# A minibinder against 8-oxo-dGTP diphosphatase

The binder covers a surface of Planctomycetota 8-oxo-dGTP diphosphatase made largely of loops, bordered by strands and helices. It has 72 residues, forming four helices and a tail. Nothing here was made or assayed: all structures and binding effects are computed.

Target: MIGVVVREGRFLLIRRSAHVVAPRYYCFPGGGIHPGESEEEALVREFREELAVEVRPIRKIWRSVTPWQVQLSWWSAEIRGETCPTPNPAEVESVHWTTADEMANLPDSLPSNFEFLQAFRNGLIALRVEDAI

Starting binder: MEELYERIYAILKKRYPDNPRLQRRLFRKMKEFLARNPEMARDLANASDRELLMQVDEFAQDHSGKGGYRNR

Predicted starting complex, target first:
Amino acid sequence: MIGVVVREGRFLLIRRSAHVVAPRYYCFPGGGIHPGESEEEALVREFREELAVEVRPIRKIWRSVTPWQVQLSWWSAEIRGETCPTPNPAEVESVHWTTADEMANLPDSLPSNFEFLQAFRNGLIALRVEDAI
Amino acid sequence: MEELYERIYAILKKRYPDNPRLQRRLFRKMKEFLARNPEMARDLANASDRELLMQVDEFAQDHSGKGGYRNR
Repeated sequence: MIGVVVREGRFLLIRRSAHVVAPRYYCFPGGGIHPGESEEEALVREFREELAVEVRPIRKIWRSVTPWQVQLSWWSAEIRGETCPTPNPAEVESVHWTTADEMANLPDSLPSNFEFLQAFRNGLIALRVEDAI
Repeated sequence: MEELYERIYAILKKRYPDNPRLQRRLFRKMKEFLARNPEMARDLANASDRELLMQVDEFAQDHSGKGGYRNR
């Protein structure tokens, strides 16, 4: 489950903490879906846990499958109210607002970030006004 | 195959040095997956060290659950 938040042409990324798997890699906020949980509920929970913010899920913008046969659901979302993302240091080292060009040049990014970026630049993923861009 | 597995385990030890139980669990799961998926095993055997590292970390994220790795 992956959340895509965009402000002023910049994507919200996190750098993973040293305490989680794939430590210190850049990725989009997100995580697994709990039993009985919808994708929207998982998205809201993950943003609360990782960044101490409430988000409004907007729509599913893309679906991908990793080489390891894990299905990823990509949802656009917006942060509710005036809260700023605040890293939960157990899971998140830092918060970053990156352009697509900046994302392409990050040194320690998970392969799924590059898959999203490629799909976005090739027009497979279109962000609309309703996606709070 | 045996060379690929040695490369994978070396990466796991480097990335998760304080958690040998996690290293062994991920290694076992990766071997099981690659045994069932020989085309991917061939592709990874030909991958650069950098690409293999990225894929090992992607596997760890994909198969550990949310927030799954606890180093302590």

Changes always name binder residues. Each mutant is built on and compared with the template, the best design so far.

## Contacts with the target's loops

What does R15->N + L44->Y do? R15 lies against target P23 and Y25, hydrogen-bonding to the P23 backbone, while L44 touches target W68.

Result: The pair is predicted to be damaging, and the model cannot place the binder reliably. Asparagine may be too short to reach that backbone, or tyrosine too bulky.

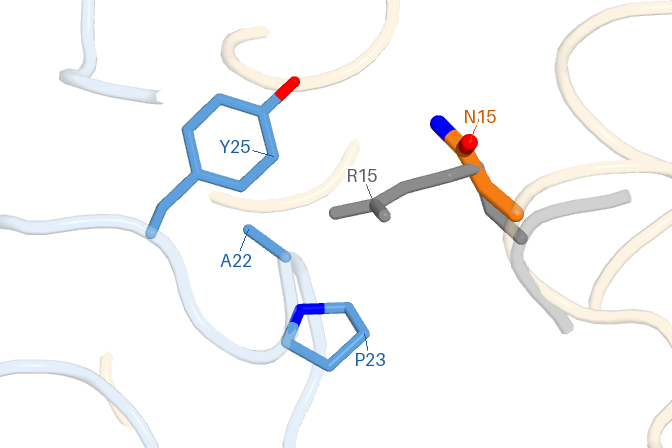
R15->N near target A22, P23 and Y25, with the old side chain gray, the new orange and the target blue. Only one of the repeated predictions is pictured each time, with dashes for its possible hydrogen bonds; the text goes by what most predictions agree on, which may be fewer bonds.

How about Y16->F + F33->Y + F59->M? Y16 touches target V21 and P23 and hydrogen-bonds to the A22 backbone. Both phenylalanines meet target W68, and F33 also meets Q69.

Result: Expected affinity falls, with no dependable pose. Losing the Y16 hydroxyl is one possible cause.

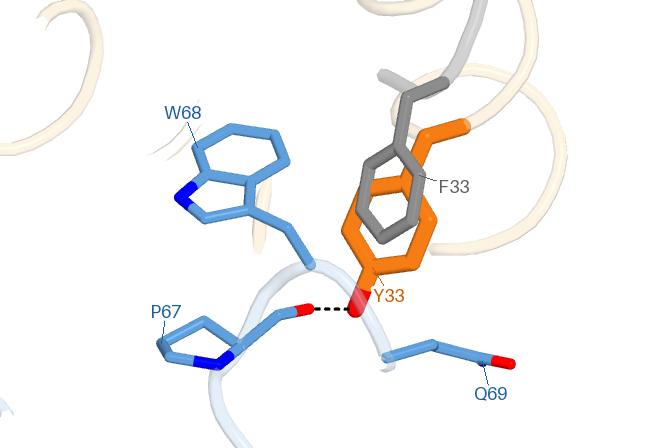
F33->Y beside target P67, W68 and Q69.

What follows from Q55->F + Y69->F? Q55 hydrogen-bonds to target W68, and binder Y69 rests on target H19.

Result: This is predicted to be damaging, and the pose is uncertain. Both changes remove polar groups, which may matter.

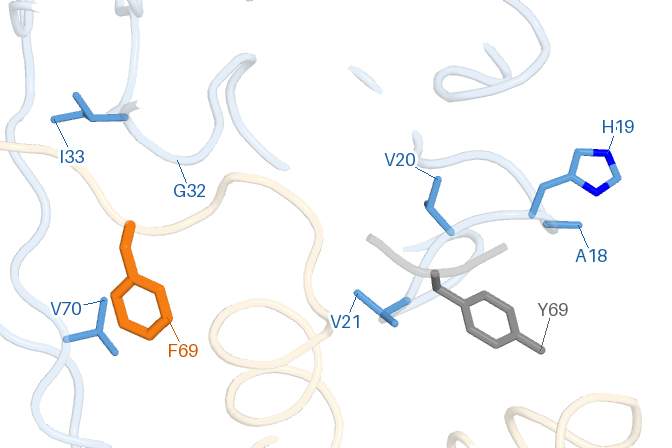
Y69->F laid onto the template's pose, near target H19, V20 and V21.

## Helix 4 and its neighbours

What happens with E58->T + Q61->I? In helix 4, E58 contacts target W68 and P111, and Q61 contacts target R16.

Result: The pair is expected to enhance affinity greatly and becomes the template. The binder shifts, T58 hydrogen-bonds to W68, and I61 reaches target R16, A22 and L110. Isoleucine plausibly suits this largely nonpolar patch, though the two changes cannot be separated.

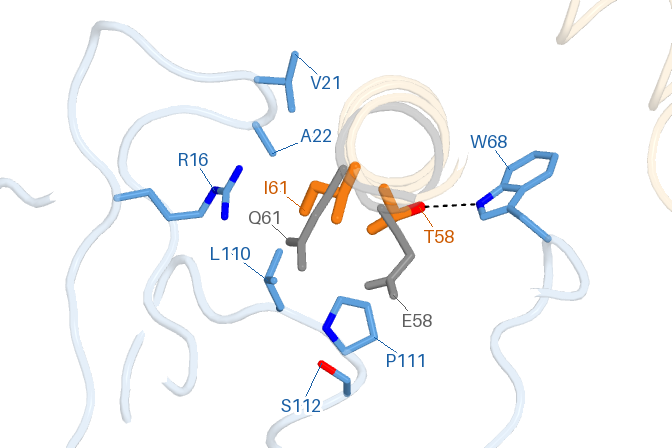
E58->T + Q61->I among target R16, A22, W68, L110 and P111.

And R15->Y + F59->Y + N71->Q? R15 bonds to the target P23 backbone, F59 touches target W68, and N71 has no steady partner.

Result: A drop in affinity is predicted. Y59 still meets W68, but neither Y15 nor Q71 holds a contact, and binder H63 loses its bond to the W68 backbone. The lost backbone bonds may contribute.

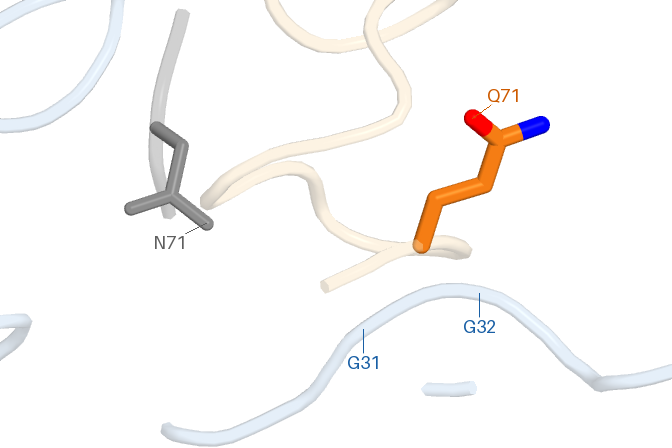
N71->Q near target G31 and G32, with the old binder laid onto the new pose.

What about M40->F + M54->N + Q55->W? M40 and Q55 touch target W68, and M54 touches target P111.

Result: The combination is predicted to be very damaging. Without a reliable pose, contacts cannot explain why.

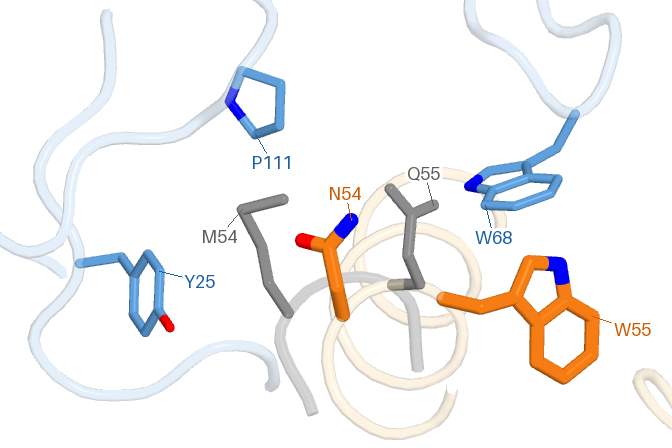
M54->N + Q55->W near target Y25, W68 and P111.

How does F33->Y + L34->M fare? In helix 2, F33 meets target W68 and Q69, while L34 only grazes W68.

Result: It is expected to reduce affinity. Y33 keeps W68 but loses Q69, and M34 finds no steady partner. The added hydroxyl may fit poorly here.

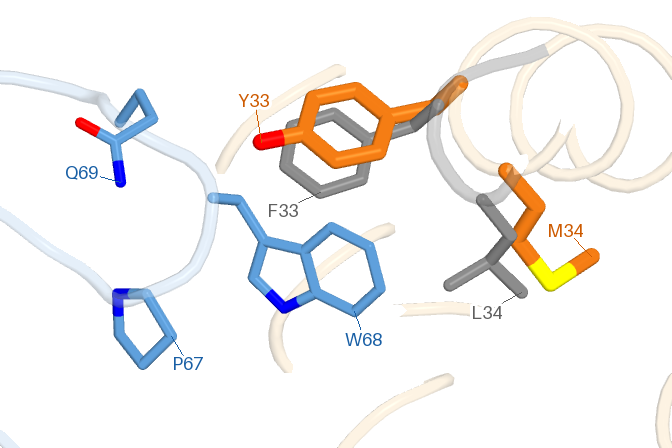
F33->Y + L34->M beside target P67, W68 and Q69.

## The binder's tail and adjoining helices

What comes of Q55->F + R72->Y? Q55 leans on target W68, whereas the terminal R72 has no lasting contact.

Result: Predicted affinity falls sharply. F55 still touches W68, and Y72 gains a backbone bond to target I33 and contacts with H34 and P35. Binder M30 leaves W68, but the contacts hardly explain so large a loss.

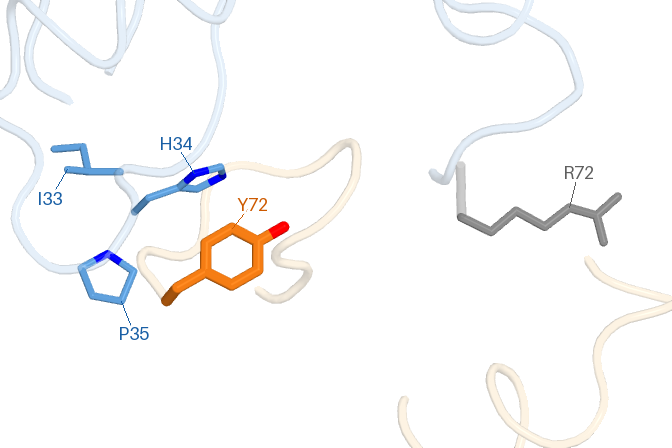
R72->Y near target I33, H34 and P35, with the old binder laid onto the new pose.

What of M30->R + Y69->F + R72->K? M30 touches target W68, Y69 now lies on target G30 and G31, and R72 is unengaged.

Result: The set is predicted to be severely damaging, leaving no trustworthy pose. A new charge beside the tryptophan is one suspect.

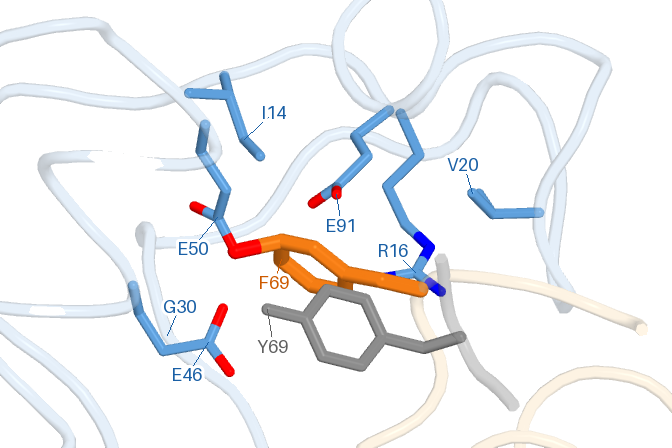
Y69->F near target R16, V20 and G30.

What does D62->Y + N71->T bring? D62 hydrogen-bonds to target T66 and touches W68 and V70; N71 has no steady contact.

Result: A large loss of affinity is expected. Y62 contacts target T66, V70 and L72 without that hydrogen bond, and T71 only brushes target V20 and V21. Position 62 may need a small polar group.

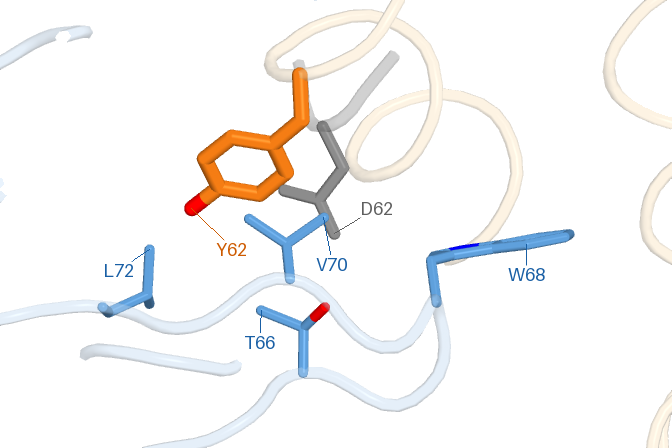
D62->Y among target T66, W68, V70 and L72.

## From target Y25 across to W68

What happens with M54->N + D57->H? M54 touches target P111, and D57 lies against target A22 and Y25, hydrogen-bonding to the latter.

Result: The pair is predicted to be advantageous and is carried forward. N54 keeps P111 and takes over the bond to Y25, while H57 rests against A22 and Y25. Pairing an amide with a ring may suit tyrosine, which offers both a hydroxyl and a flat face.

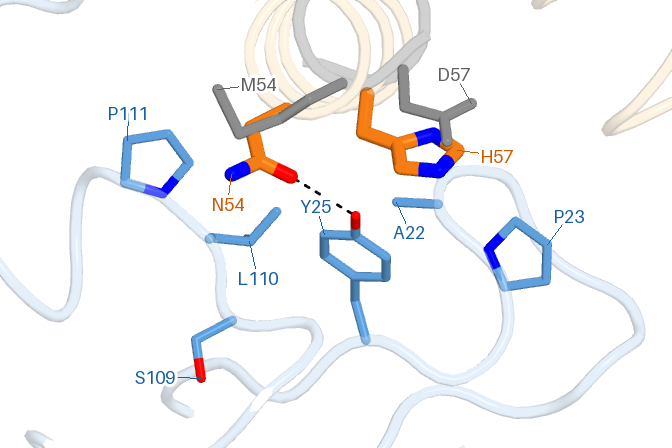
M54->N + D57->H near target A22, Y25 and P111.

And L44->F + N71->A? L44, in helix 3, touches target W68; binder N71 grazes target Q71.

Result: Modelled affinity drops steeply, and the pose is unresolved. As with tyrosine earlier, a ring at 44 might crowd the site.

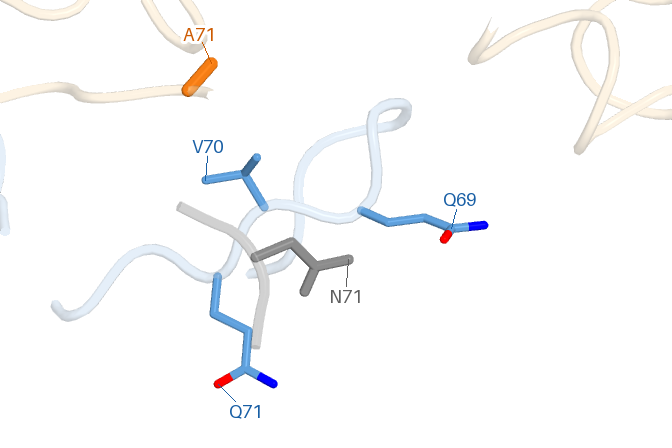
N71->A laid onto the template's pose, near target Q69, V70 and Q71.

How about D43->R + K66->P + R70->V? K66 forms salt bridges with target E49 and E91, while D43 and R70 lack steady partners.

Result: This is predicted to be highly damaging, with no reliable placement. Proline cannot make those bridges and also restricts the backbone, either of which could matter.

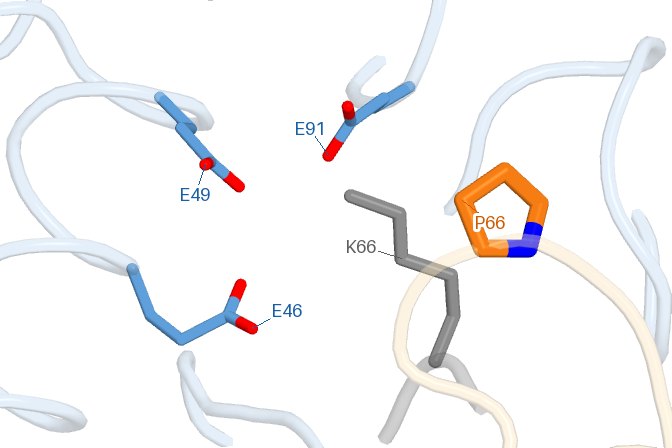
K66->P laid onto the template's pose, near target E46, E49 and E91.

What follows from N54->M + F59->I + I61->R? N54 bonds to target Y25, F59 touches target W68, and I61 sits against target R16, A22 and L110.

Result: The set is expected to reduce affinity greatly, and no pose is convincing. Arginine at 61 could repel R16, although the lost amide and ring are also candidates.

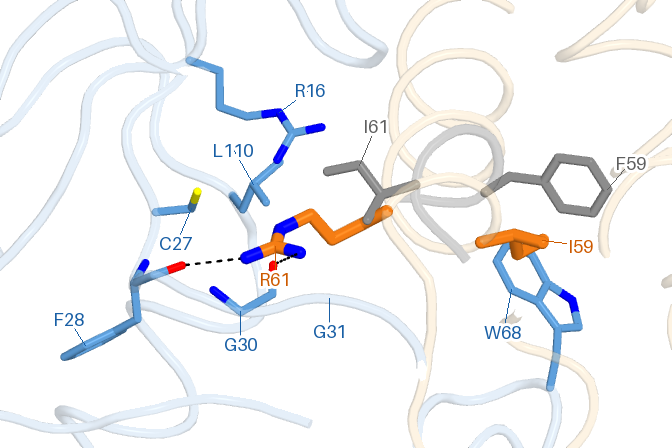
I61->R + F59->I near target R16, W68 and L110.

What does M40->F + Q55->W + T58->E do? M40 touches target P67 and W68, the Q55 backbone bonds to W68, and T58 meets target T66 and W68.

Result: The trio is predicted to be advantageous and becomes the template. In a shifted pose, F40 rests on P67, W55 spans target P67, W68 and P111, and the restored E58 hydrogen-bonds to the side chain and backbone of target S112. Rings often pack well against prolines. Yet F40, W55 and N54 were strongly disfavored together earlier, so their value probably depends on neighbours such as H57 and E58.

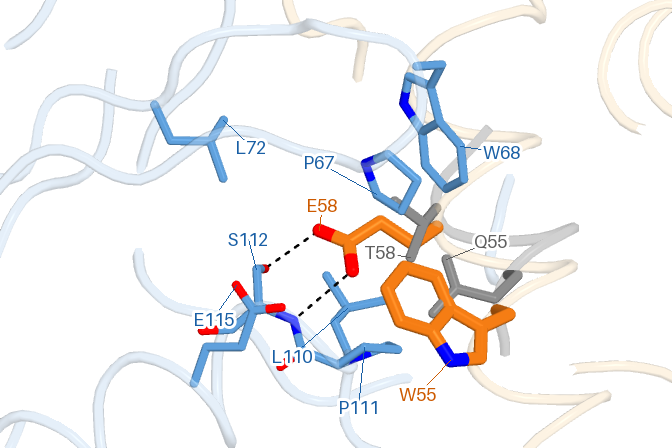
T58->E + Q55->W among target P67, W68, P111 and S112.

## The tail and helix 4

What about G68->V + R70->V? G68 skims target V70. R70 now touches target G31 and L72 and shares a backbone hydrogen bond with G32.

Result: The pair is predicted to be tolerated, with no clear gain, so the template stays. The pose shifts and neither valine holds a contact, suggesting that R70's contacts are dispensable.

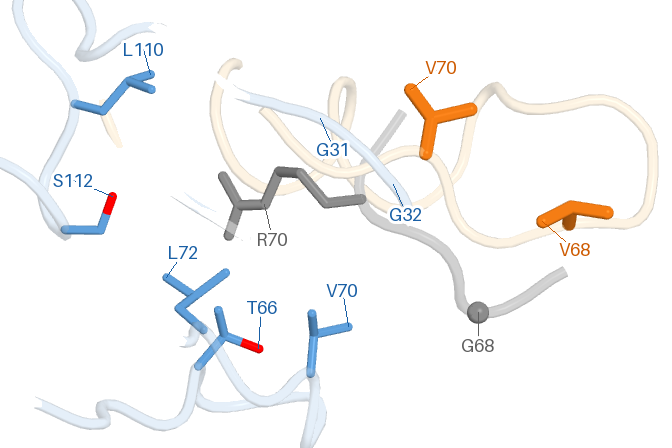
R70->V + G68->V near target G31, G32, V70 and L72.

How does L53->K + K66->P + R70->V fare? L53 grazes target Y25, K66 now has no steady partner, and R70 lies by target G31, G32 and L72.

Result: Expected affinity falls a long way. P66 meets target I2 and L72, but the binder shifts and Y16 loses its contacts with target A22 and P23. Proline may redirect the tail unfavorably.

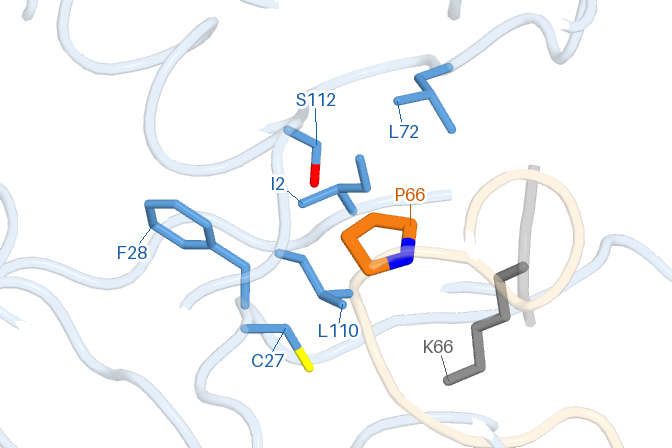
K66->P near target I2 and L72, with the old binder laid onto the new pose.

And D62->L + R70->V? D62 now hydrogen-bonds to target W68 and touches V70, while R70 bonds to target G32.

Result: This is predicted to be damaging. In a shifted pose, L62 contacts target T66, W68 and V70, but its side chain cannot hydrogen-bond. Since V70 in the binder was tolerated before, losing the aspartate is the likelier cause.

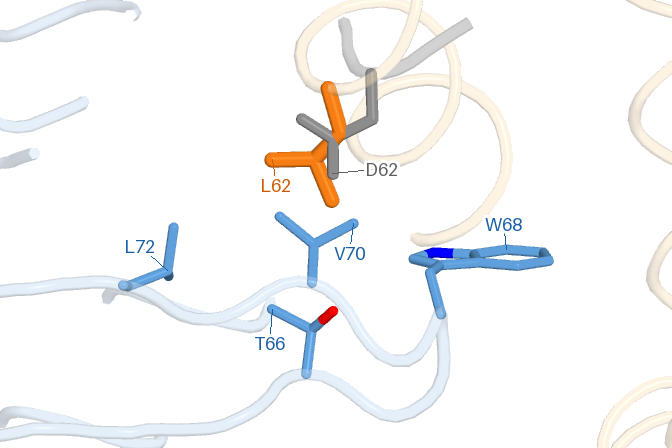
D62->L among target T66, W68, V70 and L72.

What comes of L53->K + R70->V? L53 just reaches target Y25, and R70 contacts target G31, G32 and L72.

Result: Predicted affinity is essentially unchanged, and the template stays. K53 gains a salt bridge to target D108 while binder R50 loses its own, apparently an even trade. Adding K66->P to this pair gave the large loss seen earlier, which singles out the proline.

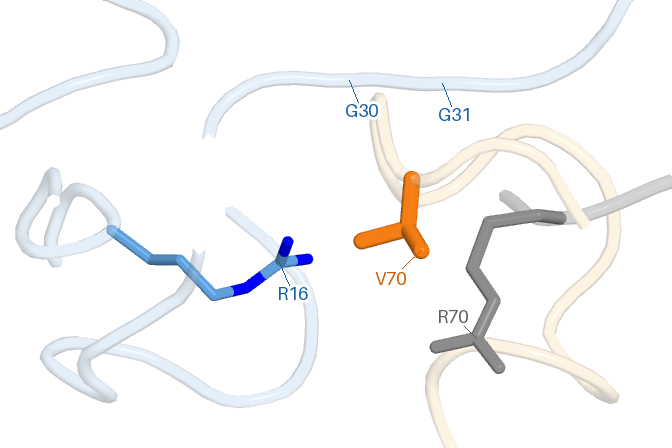
R70->V near target R16, G30 and G31, with the old binder laid onto the new pose.

## The whole interface

The best design carries M40->F, M54->N, Q55->W, D57->H and Q61->I. Its interface is modelled with confidence, and it is predicted to bind far better than the start.

Final binder: MEELYERIYAILKKRYPDNPRLQRRLFRKMKEFLARNPEFARDLANASDRELLNWVHEFAIDHSGKGGYRNR

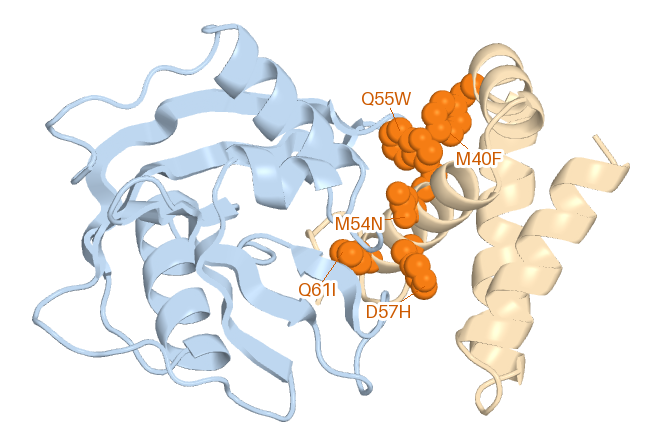
The final complex, with the target pale blue, the binder pale orange and the changed side chains as orange spheres.

The predictions favor an interface carried by helix 4, though most support comes from combined changes. Target P67 and W68 are best covered by rings at binder positions 33, 40, 55 and 59, with a small hydrogen-bonding aspartate at 62. Nonpolar I61 suits target V21, A22 and L110, and E58 offers an acceptor to target S112. Target Y25 pairs with the amide of N54 and the ring of H57. At the edges, binder Y16 bonds to the target A22 backbone and R50 bridges to target D108.

The predictions disfavor proline at 66 and, less directly, leucine or tyrosine at 62. Mutants with a ring at 44, tyrosine at 33 or arginine at 61 also fare worse, though those changes are never isolated. Extra tail contacts alone are no sign of better predicted binding.